Student: The nanobody here covers a surface of beta strands and adjoining loops, where hydrophobic side chains lie among charged ones. That surface belongs to a Nitrobacteraceae protein containing a transcriptional coactivator p15 (PC4) C-terminal domain.

The target sequence is: MTRRHTLDEPLEVDKFWRNRRHDAVVTSLATFEGKNIVSVRTFVMDKKSGKLVPTRKGLSILVLRLPELAKAINKALAKAQELGLLDGEAGE

The starting nanobody is: QLQLVESGGGLVQAGGSMRLSCAASGSISDYWMGWHRQAPGKQRELVAAIYGSVTDYDDSVKGRFTISRDNTKNTVYLQMNSLKVEDTAVYYCARENPVYFDFAYWGQGTQVTVSS

Folding the sequences together gives this model.
Amino acid sequence: MTRRHTLDEPLEVDKFWRNRRHDAVVTSLATFEGKNIVSVRTFVMDKKSGKLVPTRKGLSILVLRLPELAKAINKALAKAQELGLLDGEAGE
Amino acid sequence: QLQLVESGGGLVQAGGSMRLSCAASGSISDYWMGWHRQAPGKQRELVAAIYGSVTDYDDSVKGRFTISRDNTKNTVYLQMNSLKVEDTAVYYCARENPVYFDFAYWGQGTQVTVSS
């Protein structure tokens, strides 16, 4: 594993489909103006090119704050499970 | 560093057409580009945006305005048809900051005035 302080190019970390492979949620890492940023951005299929292209919707935060976001997301997941909000057929 | 220069504005009669151009000093091919407008006393609002062939239009201009781009000339266009007095505004070209997803780089604007 190579240790780095910054990234030369954006790095896609994860991608999952929101529905029927038309819309995706993409998580990536990038460096902008010396700051490391994690982004979660929605992508949509560009019918003309056949490629996923970014939409203007998403969230970006400093990577230094990512542990806090991860903790918040895990809390939301645990609460949703406790409340039964994940019950039903979620398209598995 | 990045400069965006709008042109093509002016006075036009209601029902008329006009095409705006935005020349960029650098590459636009991997960025959302957009046209915004600001009418007197109102907030600046997004009119149209483009990335690749994917477009997004404000409902008030849908069917009347067309955004397009020429990546080899680093230029974005806004074709405005069936113009209305309510389209009167200063029109701004903008490029996204792809890390924060907001429009962060702006031109100085071009005035469009639609007379009845």

How do they meet?

Tutor: Every structure and binding effect we discuss is computed, not measured. Numbering runs sequentially along each chain, without an antibody scheme. The binder's CDR3 spans target Phe32, Ile37, Arg41 and Gly58 to Ser60. Its CDR1 and CDR2 cover target Asp46, Lys48 and Val53 to Arg56. Each candidate alters the template, meaning the best binder so far.

Student: Take Y100H and F101D, in CDR3. Tyr100 rests on target Phe32 and Ile37, and Phe101 on target Ser39, Arg41, Gly58 and Leu59.

Tutor: Predicted affinity falls. No reliable pose emerges, but polar replacements probably cover these surfaces less well than the original rings.

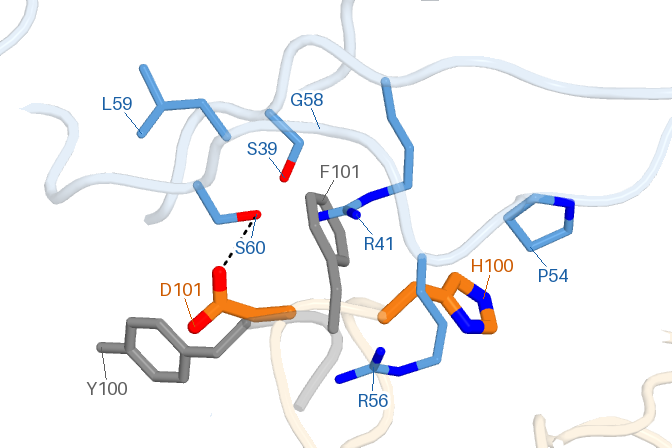
Y100H and F101D near target Arg41, Gly58 and Leu59, with old side chains gray, new ones orange and target residues blue. In every panel, a dashed line is a polar contact in that particular model; the discussion ignores those that don't recur across predictions.

Student: What about W32E with F101E? Trp32, in CDR1, hydrogen-bonds to the target's Pro54 backbone and lies against Thr55 and Arg56. Phe101 covers the patch around target Arg41.

Tutor: This candidate ranks far lower, and its placement is uncertain. Acids near arginines look attractive, but apparently cannot replace two large aromatic surfaces.

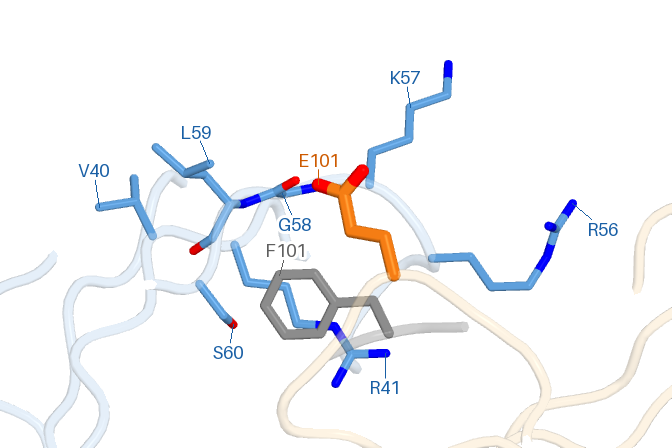
F101E overlaid on the template's pose, near target Arg41, Gly58 and Leu59.

Student: And W32N, F101E and F103W? Trp32 and Phe101 have those same partners, while Phe103 in CDR3 only grazes target Arg56.

Tutor: The predicted effect is strongly negative. Without a dependable pose, I can only infer that a bigger ring at the edge fails to compensate for two lost ones.

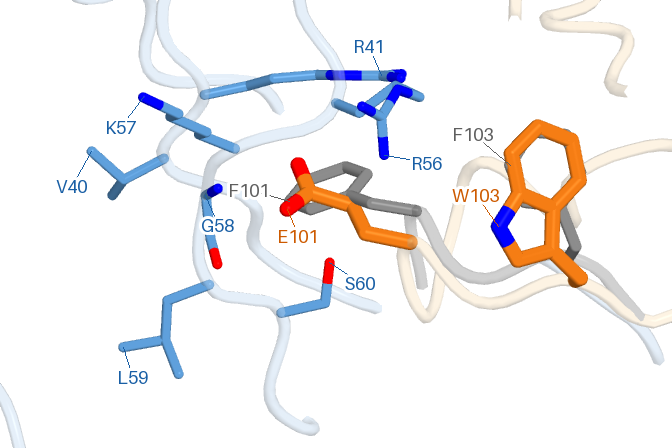
F101E and F103W overlaid on the template's pose, near target Arg41, Arg56 and Leu59.

Student: Suppose the changes are W32Y, N97M and Y100K. Trp32 lies along target Pro54 to Arg56, Asn97 in CDR3 touches target Phe32, and Tyr100 meets target Phe32 and Ile37.

Tutor: They are predicted to weaken binding, and the new contacts are unresolved. A smaller ring at 32 or a charge beside the hydrophobic patch could contribute.

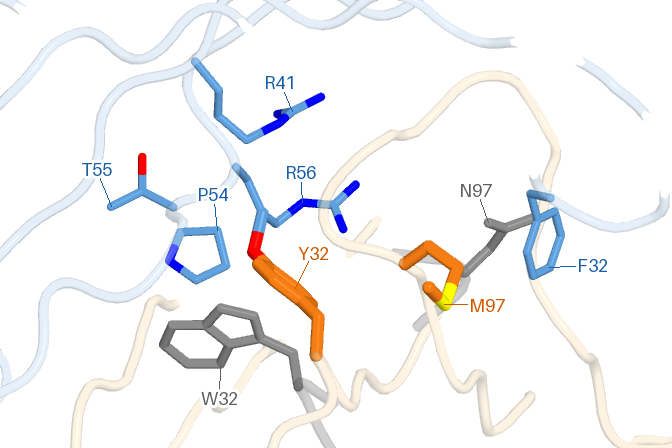
W32Y and N97M with target Phe32, Pro54, Thr55 and Arg56.

Student: How about P98Q and V99F in CDR3? Pro98's backbone hydrogen-bonds to target Arg41. Val99 touches target Phe32 and Ile37, with backbone hydrogen bonds to Ser39 and Ser60.

Tutor: The pair is computed to be unfavorable. The pose is unclear, though losing proline may loosen the loop, and phenylalanine may crowd valine's site.

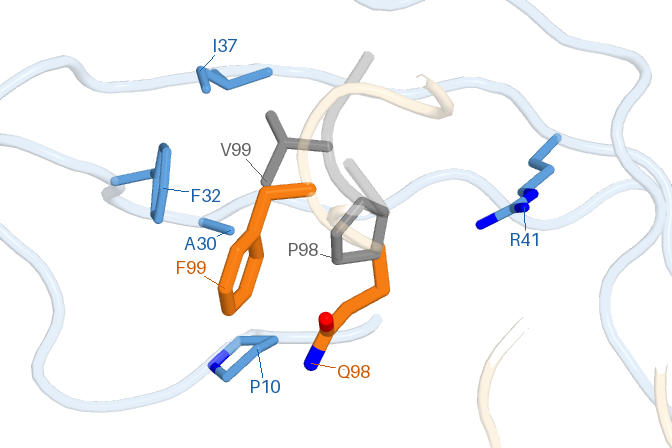
P98Q and V99F with target Ala30, Phe32, Ile37 and Arg41.

Student: What do Y51V and V99I do? Tyr51, in CDR2, leans on target Val53 and Pro54, and Val99 on target Phe32 and Ile37.

Tutor: Predicted affinity falls sharply, with no trustworthy arrangement to inspect. Valine may lack tyrosine's reach, and position 99 may have little spare room.

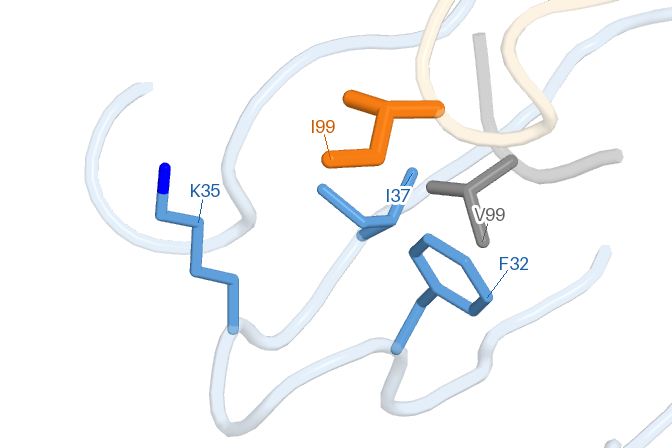
V99I with target Phe32, Lys35 and Ile37.

Student: Consider D56E and Y100L. Asp56, in CDR2, forms a salt bridge with target Arg56, and Tyr100 covers target Phe32 and Ile37.

Tutor: This candidate ranks higher and becomes the template. Glu56 keeps the bridge and also lies against the arginine, Leu100 retains both partners, and binder Val99 now reaches target Ala30. The longer acid and more compact hydrophobe may fit more snugly, though their contributions cannot be separated.

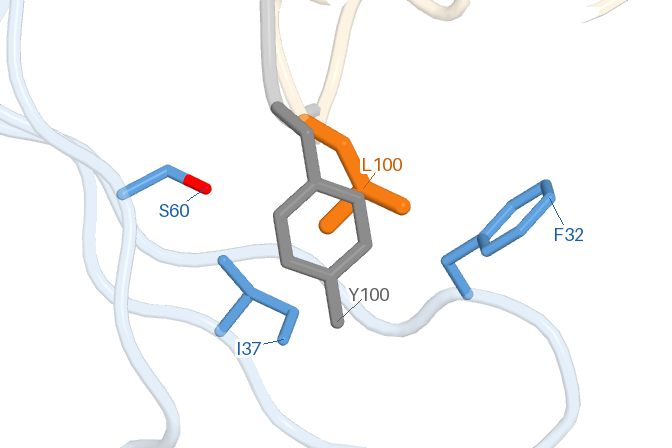
Y100L with target Phe32, Ile37 and Ser60.

Student: Then W32D, V99M and F101V? Trp32 contacts target Pro54 to Arg56, Val99 sits against target Ala30, Phe32 and Ile37, and Phe101 spans target Ser39, Arg41 and Gly58 to Ser60.

Tutor: Together they are computed to be highly unfavorable. No pose is convincing, perhaps because three packing sites are disturbed at once.

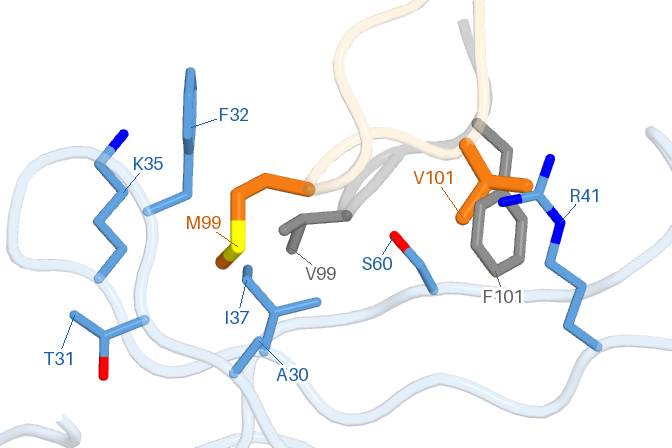
V99M and F101V overlaid on the template's pose, near target Phe32, Ile37 and Arg41.

Student: What of A49E, S53D and Y105I? In CDR2, Ala49 brushes target Arg56, while Ser53 hydrogen-bonds to target Asp46 and touches Lys48. Tyr105, in CDR3, skims target Phe32.

Tutor: That candidate ranks much lower. Its geometry is uncertain, but an acid replacing a hydrogen-bond donor beside target Asp46 could well be repelled.

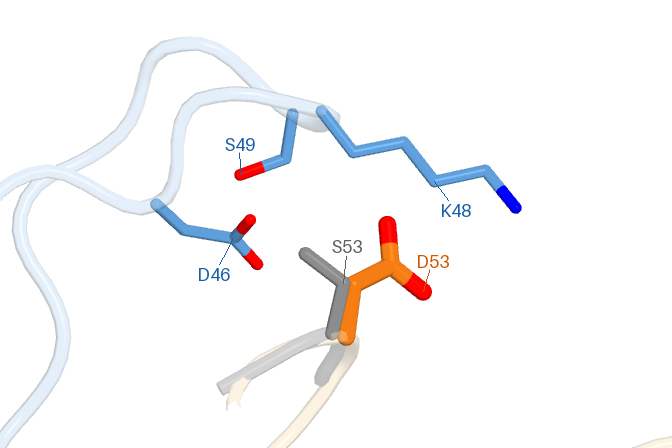
S53D overlaid on the template's pose, near target Asp46, Lys48 and Ser49.

Student: And Y51V, N97V and V99F? Tyr51 meets target Val53 and Pro54, while Asn97 and Val99 share the patch around target Phe32.

Tutor: They are predicted to weaken binding greatly, leaving no clear pose. Y51V and V99F each appear in earlier unfavorable candidates, which casts suspicion on both without isolating either.

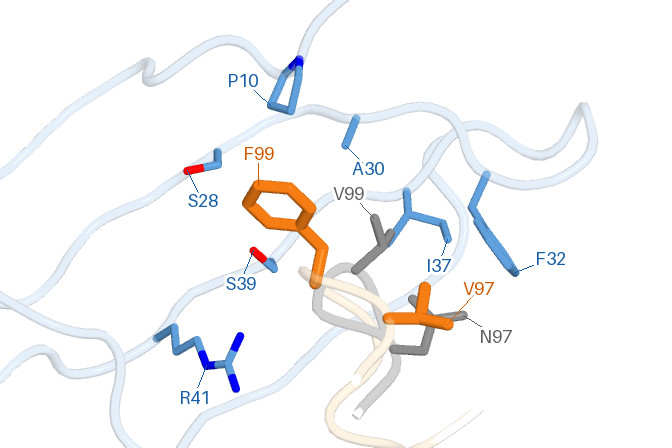
N97V and V99F with target Ala30, Phe32 and Ile37.

Student: How does N97A with F103W fare? Asn97 touches target Phe32, and Phe103 scarcely reaches target Arg56.

Tutor: Predicted affinity falls steeply. Ala97 keeps its partner, and Trp103 settles against target Arg56. Binder Phe101 trades target Ser39 for Arg56 and Lys57, and binder Ser53 loses its backbone bond to target Asp46. These mixed shifts don't explain so large a drop.

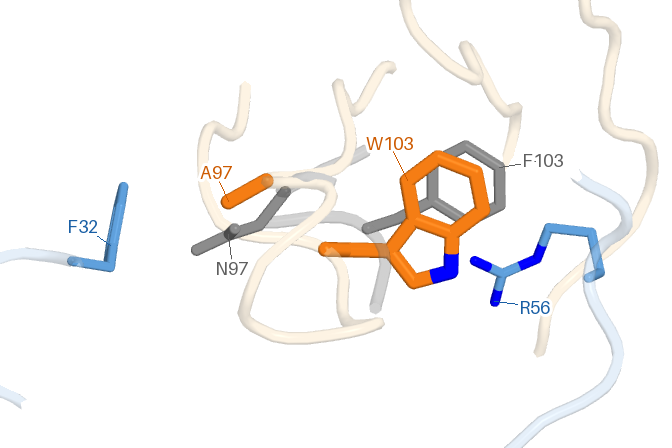
N97A and F103W with target Phe32 and Arg56.

Student: Take G52S, V54L and F101L. In CDR2, Gly52 grazes target Asp46 and Val54 rests on it. Phe101 covers target Ser39, Arg41 and Gly58 to Ser60.

Tutor: The predicted effect is positive, so all three enter the template. Ser52 hydrogen-bonds to target Asp46, Leu54 reaches target Val44 and Val53, and Leu101 keeps every partner except Ser39. Binder Ser53 and Pro98 each lose a backbone hydrogen bond. Pairing a hydroxyl with the acid and leucine with the valines plausibly outweighs that.

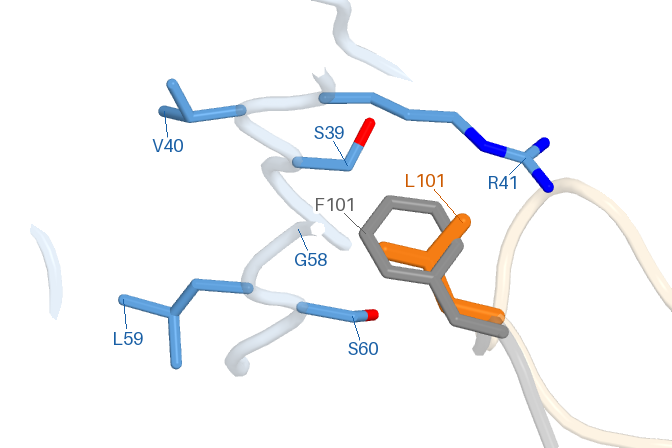
F101L with target Ser39, Arg41, Gly58, Leu59 and Ser60.

Student: What happens with N97D and Y105I? Asn97 lies against target Phe32, which Tyr105 only brushes.

Tutor: The candidate ranks lower. Asp97 still meets target Phe32, Ile105 just reaches target Glu33, and binder Val99 loses target Ala30. A charge against the aromatic ring may be costly.

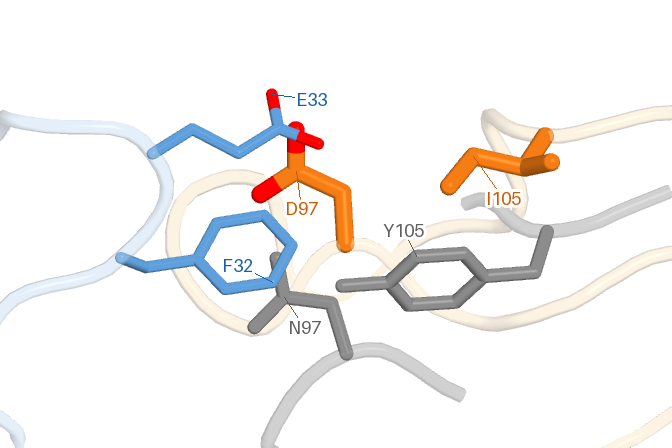
N97D and Y105I with target Phe32 and Glu33.

Student: And N97V with Y105L, replacing the same two neighbors of target Phe32?

Tutor: Here the predicted effect is strongly negative. Both stay near that ring, but the pose shifts. Binder Trp32 loses target Thr55 and Arg56, and binder Tyr51 loses target Pro54. New contacts, including a salt bridge from binder Glu96 to target Arg56, apparently don't compensate. Asn97 may help set the loop's shape.

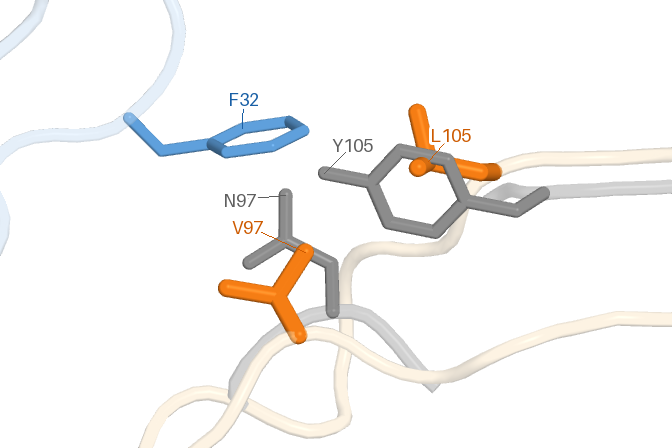
N97V and Y105L with target Phe32.

Student: Consider Y51F, E56D and L100F. Tyr51 touches target Val53 and Pro54, Glu56 pairs with and lies along target Arg56, and Leu100 touches target Phe32.

Tutor: This set is computed to be unfavorable. Phe51 keeps both partners, and Phe100 adds target Ile37 and a backbone bond to Ser60. Asp56 retains the salt bridge but loses the packing, which is one possible cause.

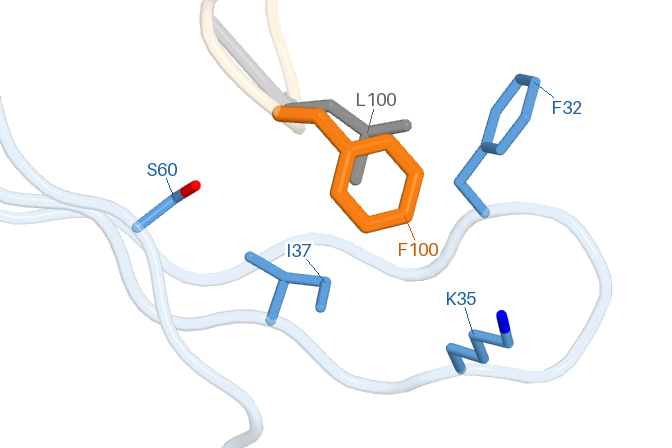
L100F with target Phe32, Ile37 and Ser60.

Student: What if L100F comes with Y51T, again replacing the contacts with target Phe32 and with Val53 and Pro54?

Tutor: It ranks far below the template, with no settled pose. Since the previous candidate shares L100F and suffers less, losing the ring at 51 is the likelier cause.

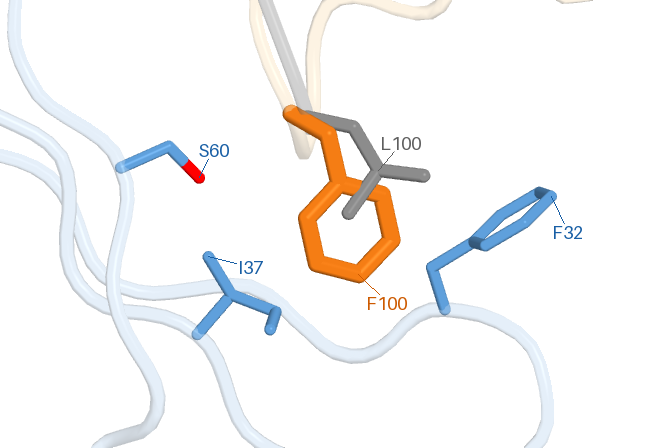
L100F overlaid on the template's pose, near target Phe32, Ile37 and Ser60.

Student: How about L101I and D102R in CDR3? Leu101 contacts target Arg41 and Gly58 to Ser60, while Asp102 has no consistent partner.

Tutor: Predicted affinity rises, and both changes join the template. Ile101 keeps target Arg41, Gly58 and Leu59, and the backbone bond to target Ser60 passes from binder Val99 to Leu100. Arg102 also lacks a steady partner, so contacts can't explain any part it plays. Isoleucine's branching may seat the loop better.

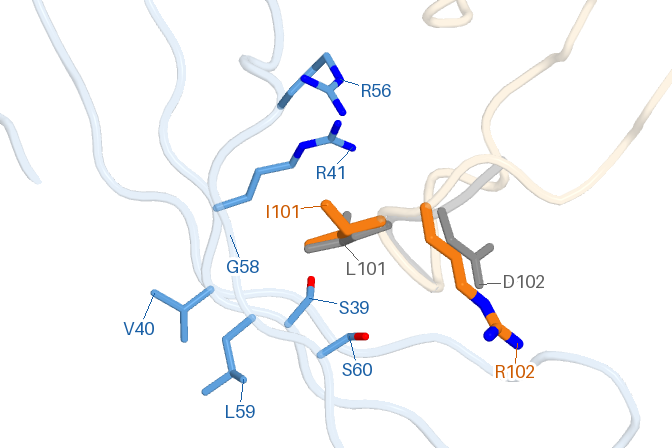
L101I and D102R with target Arg41, Gly58, Leu59 and Ser60.

Student: And L54F with I101L? Leu54 sits on target Val44 and Val53, and Ile101 on target Arg41, Gly58 and Leu59.

Tutor: The pair is predicted to weaken binding. Phe54 adds target Asp46 and Leu101 regains target Ser60, whose hydrogen bond returns to binder Val99. Binder Ser53 loses target Lys48. The ring may crowd CDR2, or the reversal may undo a useful CDR3 arrangement.

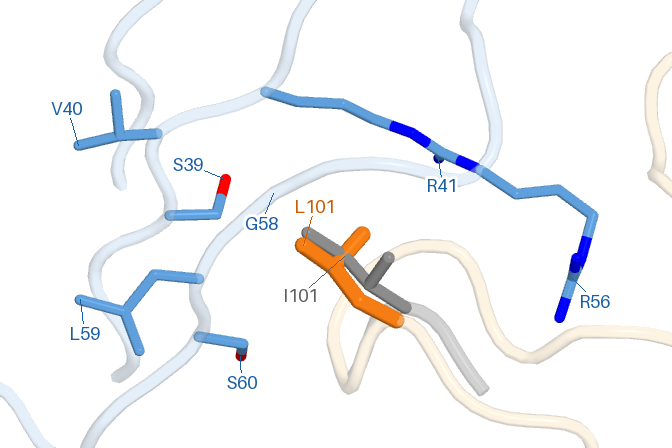
I101L with target Arg41, Gly58, Leu59 and Ser60.

Student: What about Y51V and L54R? Tyr51 covers target Val53 and Pro54, and Leu54 target Val44 and Val53.

Tutor: Predicted affinity falls a long way. Val51 keeps only target Val53 and Arg54 only target Val44, although binder Val99 gains a backbone bond to target Ser39. Thinner hydrophobic cover probably accounts for the loss.

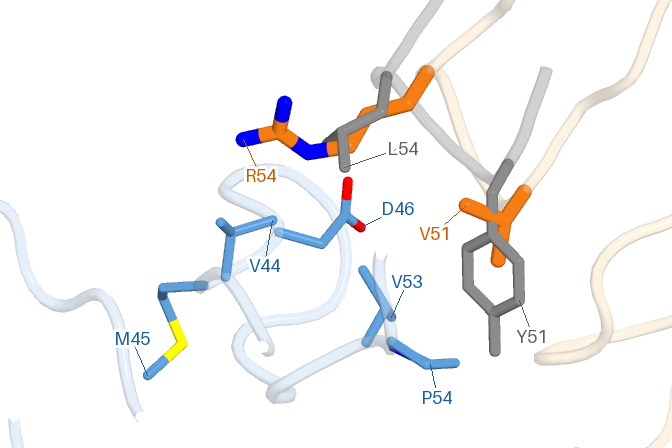
Y51V and L54R with target Val44, Val53 and Pro54.

Student: Which design ranks highest overall?

Tutor: The one carrying G52S, V54L, D56E, Y100L, F101I and D102R. It ranks far higher than the start, and its interface is predicted with confidence.

Its sequence is: QLQLVESGGGLVQAGGSMRLSCAASGSISDYWMGWHRQAPGKQRELVAAIYSSLTEYDDSVKGRFTISRDNTKNTVYLQMNSLKVEDTAVYYCARENPVLIRFAYWGQGTQVTVSS

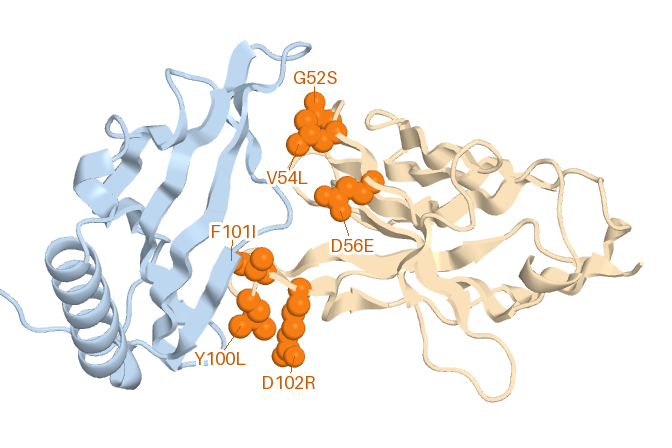
The whole final complex, with the target pale blue, the binder pale orange and side chains that differ from the start as orange spheres.

Student: So what does this target want from a binder?

Tutor: The predictions favor aliphatic side chains in CDR3: Val99 against target Ala30, Phe32 and Ile37, Leu100 on target Phe32, and Ile101 over target Arg41, Gly58 and Leu59. They favor the aromatic Trp32 and Tyr51 along target Val53 to Arg56, with Leu54 covering target Val44 and Val53. Polar partners complete the interface, with Ser52 and Ser53 hydrogen-bonding to target Asp46, Glu56 bridging to target Arg56, and Glu96 to target Arg41.

They argue against acids at binder positions 32, 53 and 101, small residues at 51, anything larger than valine at 99, and replacing Asn97. Because every candidate combines changes, each of these preferences remains an inference.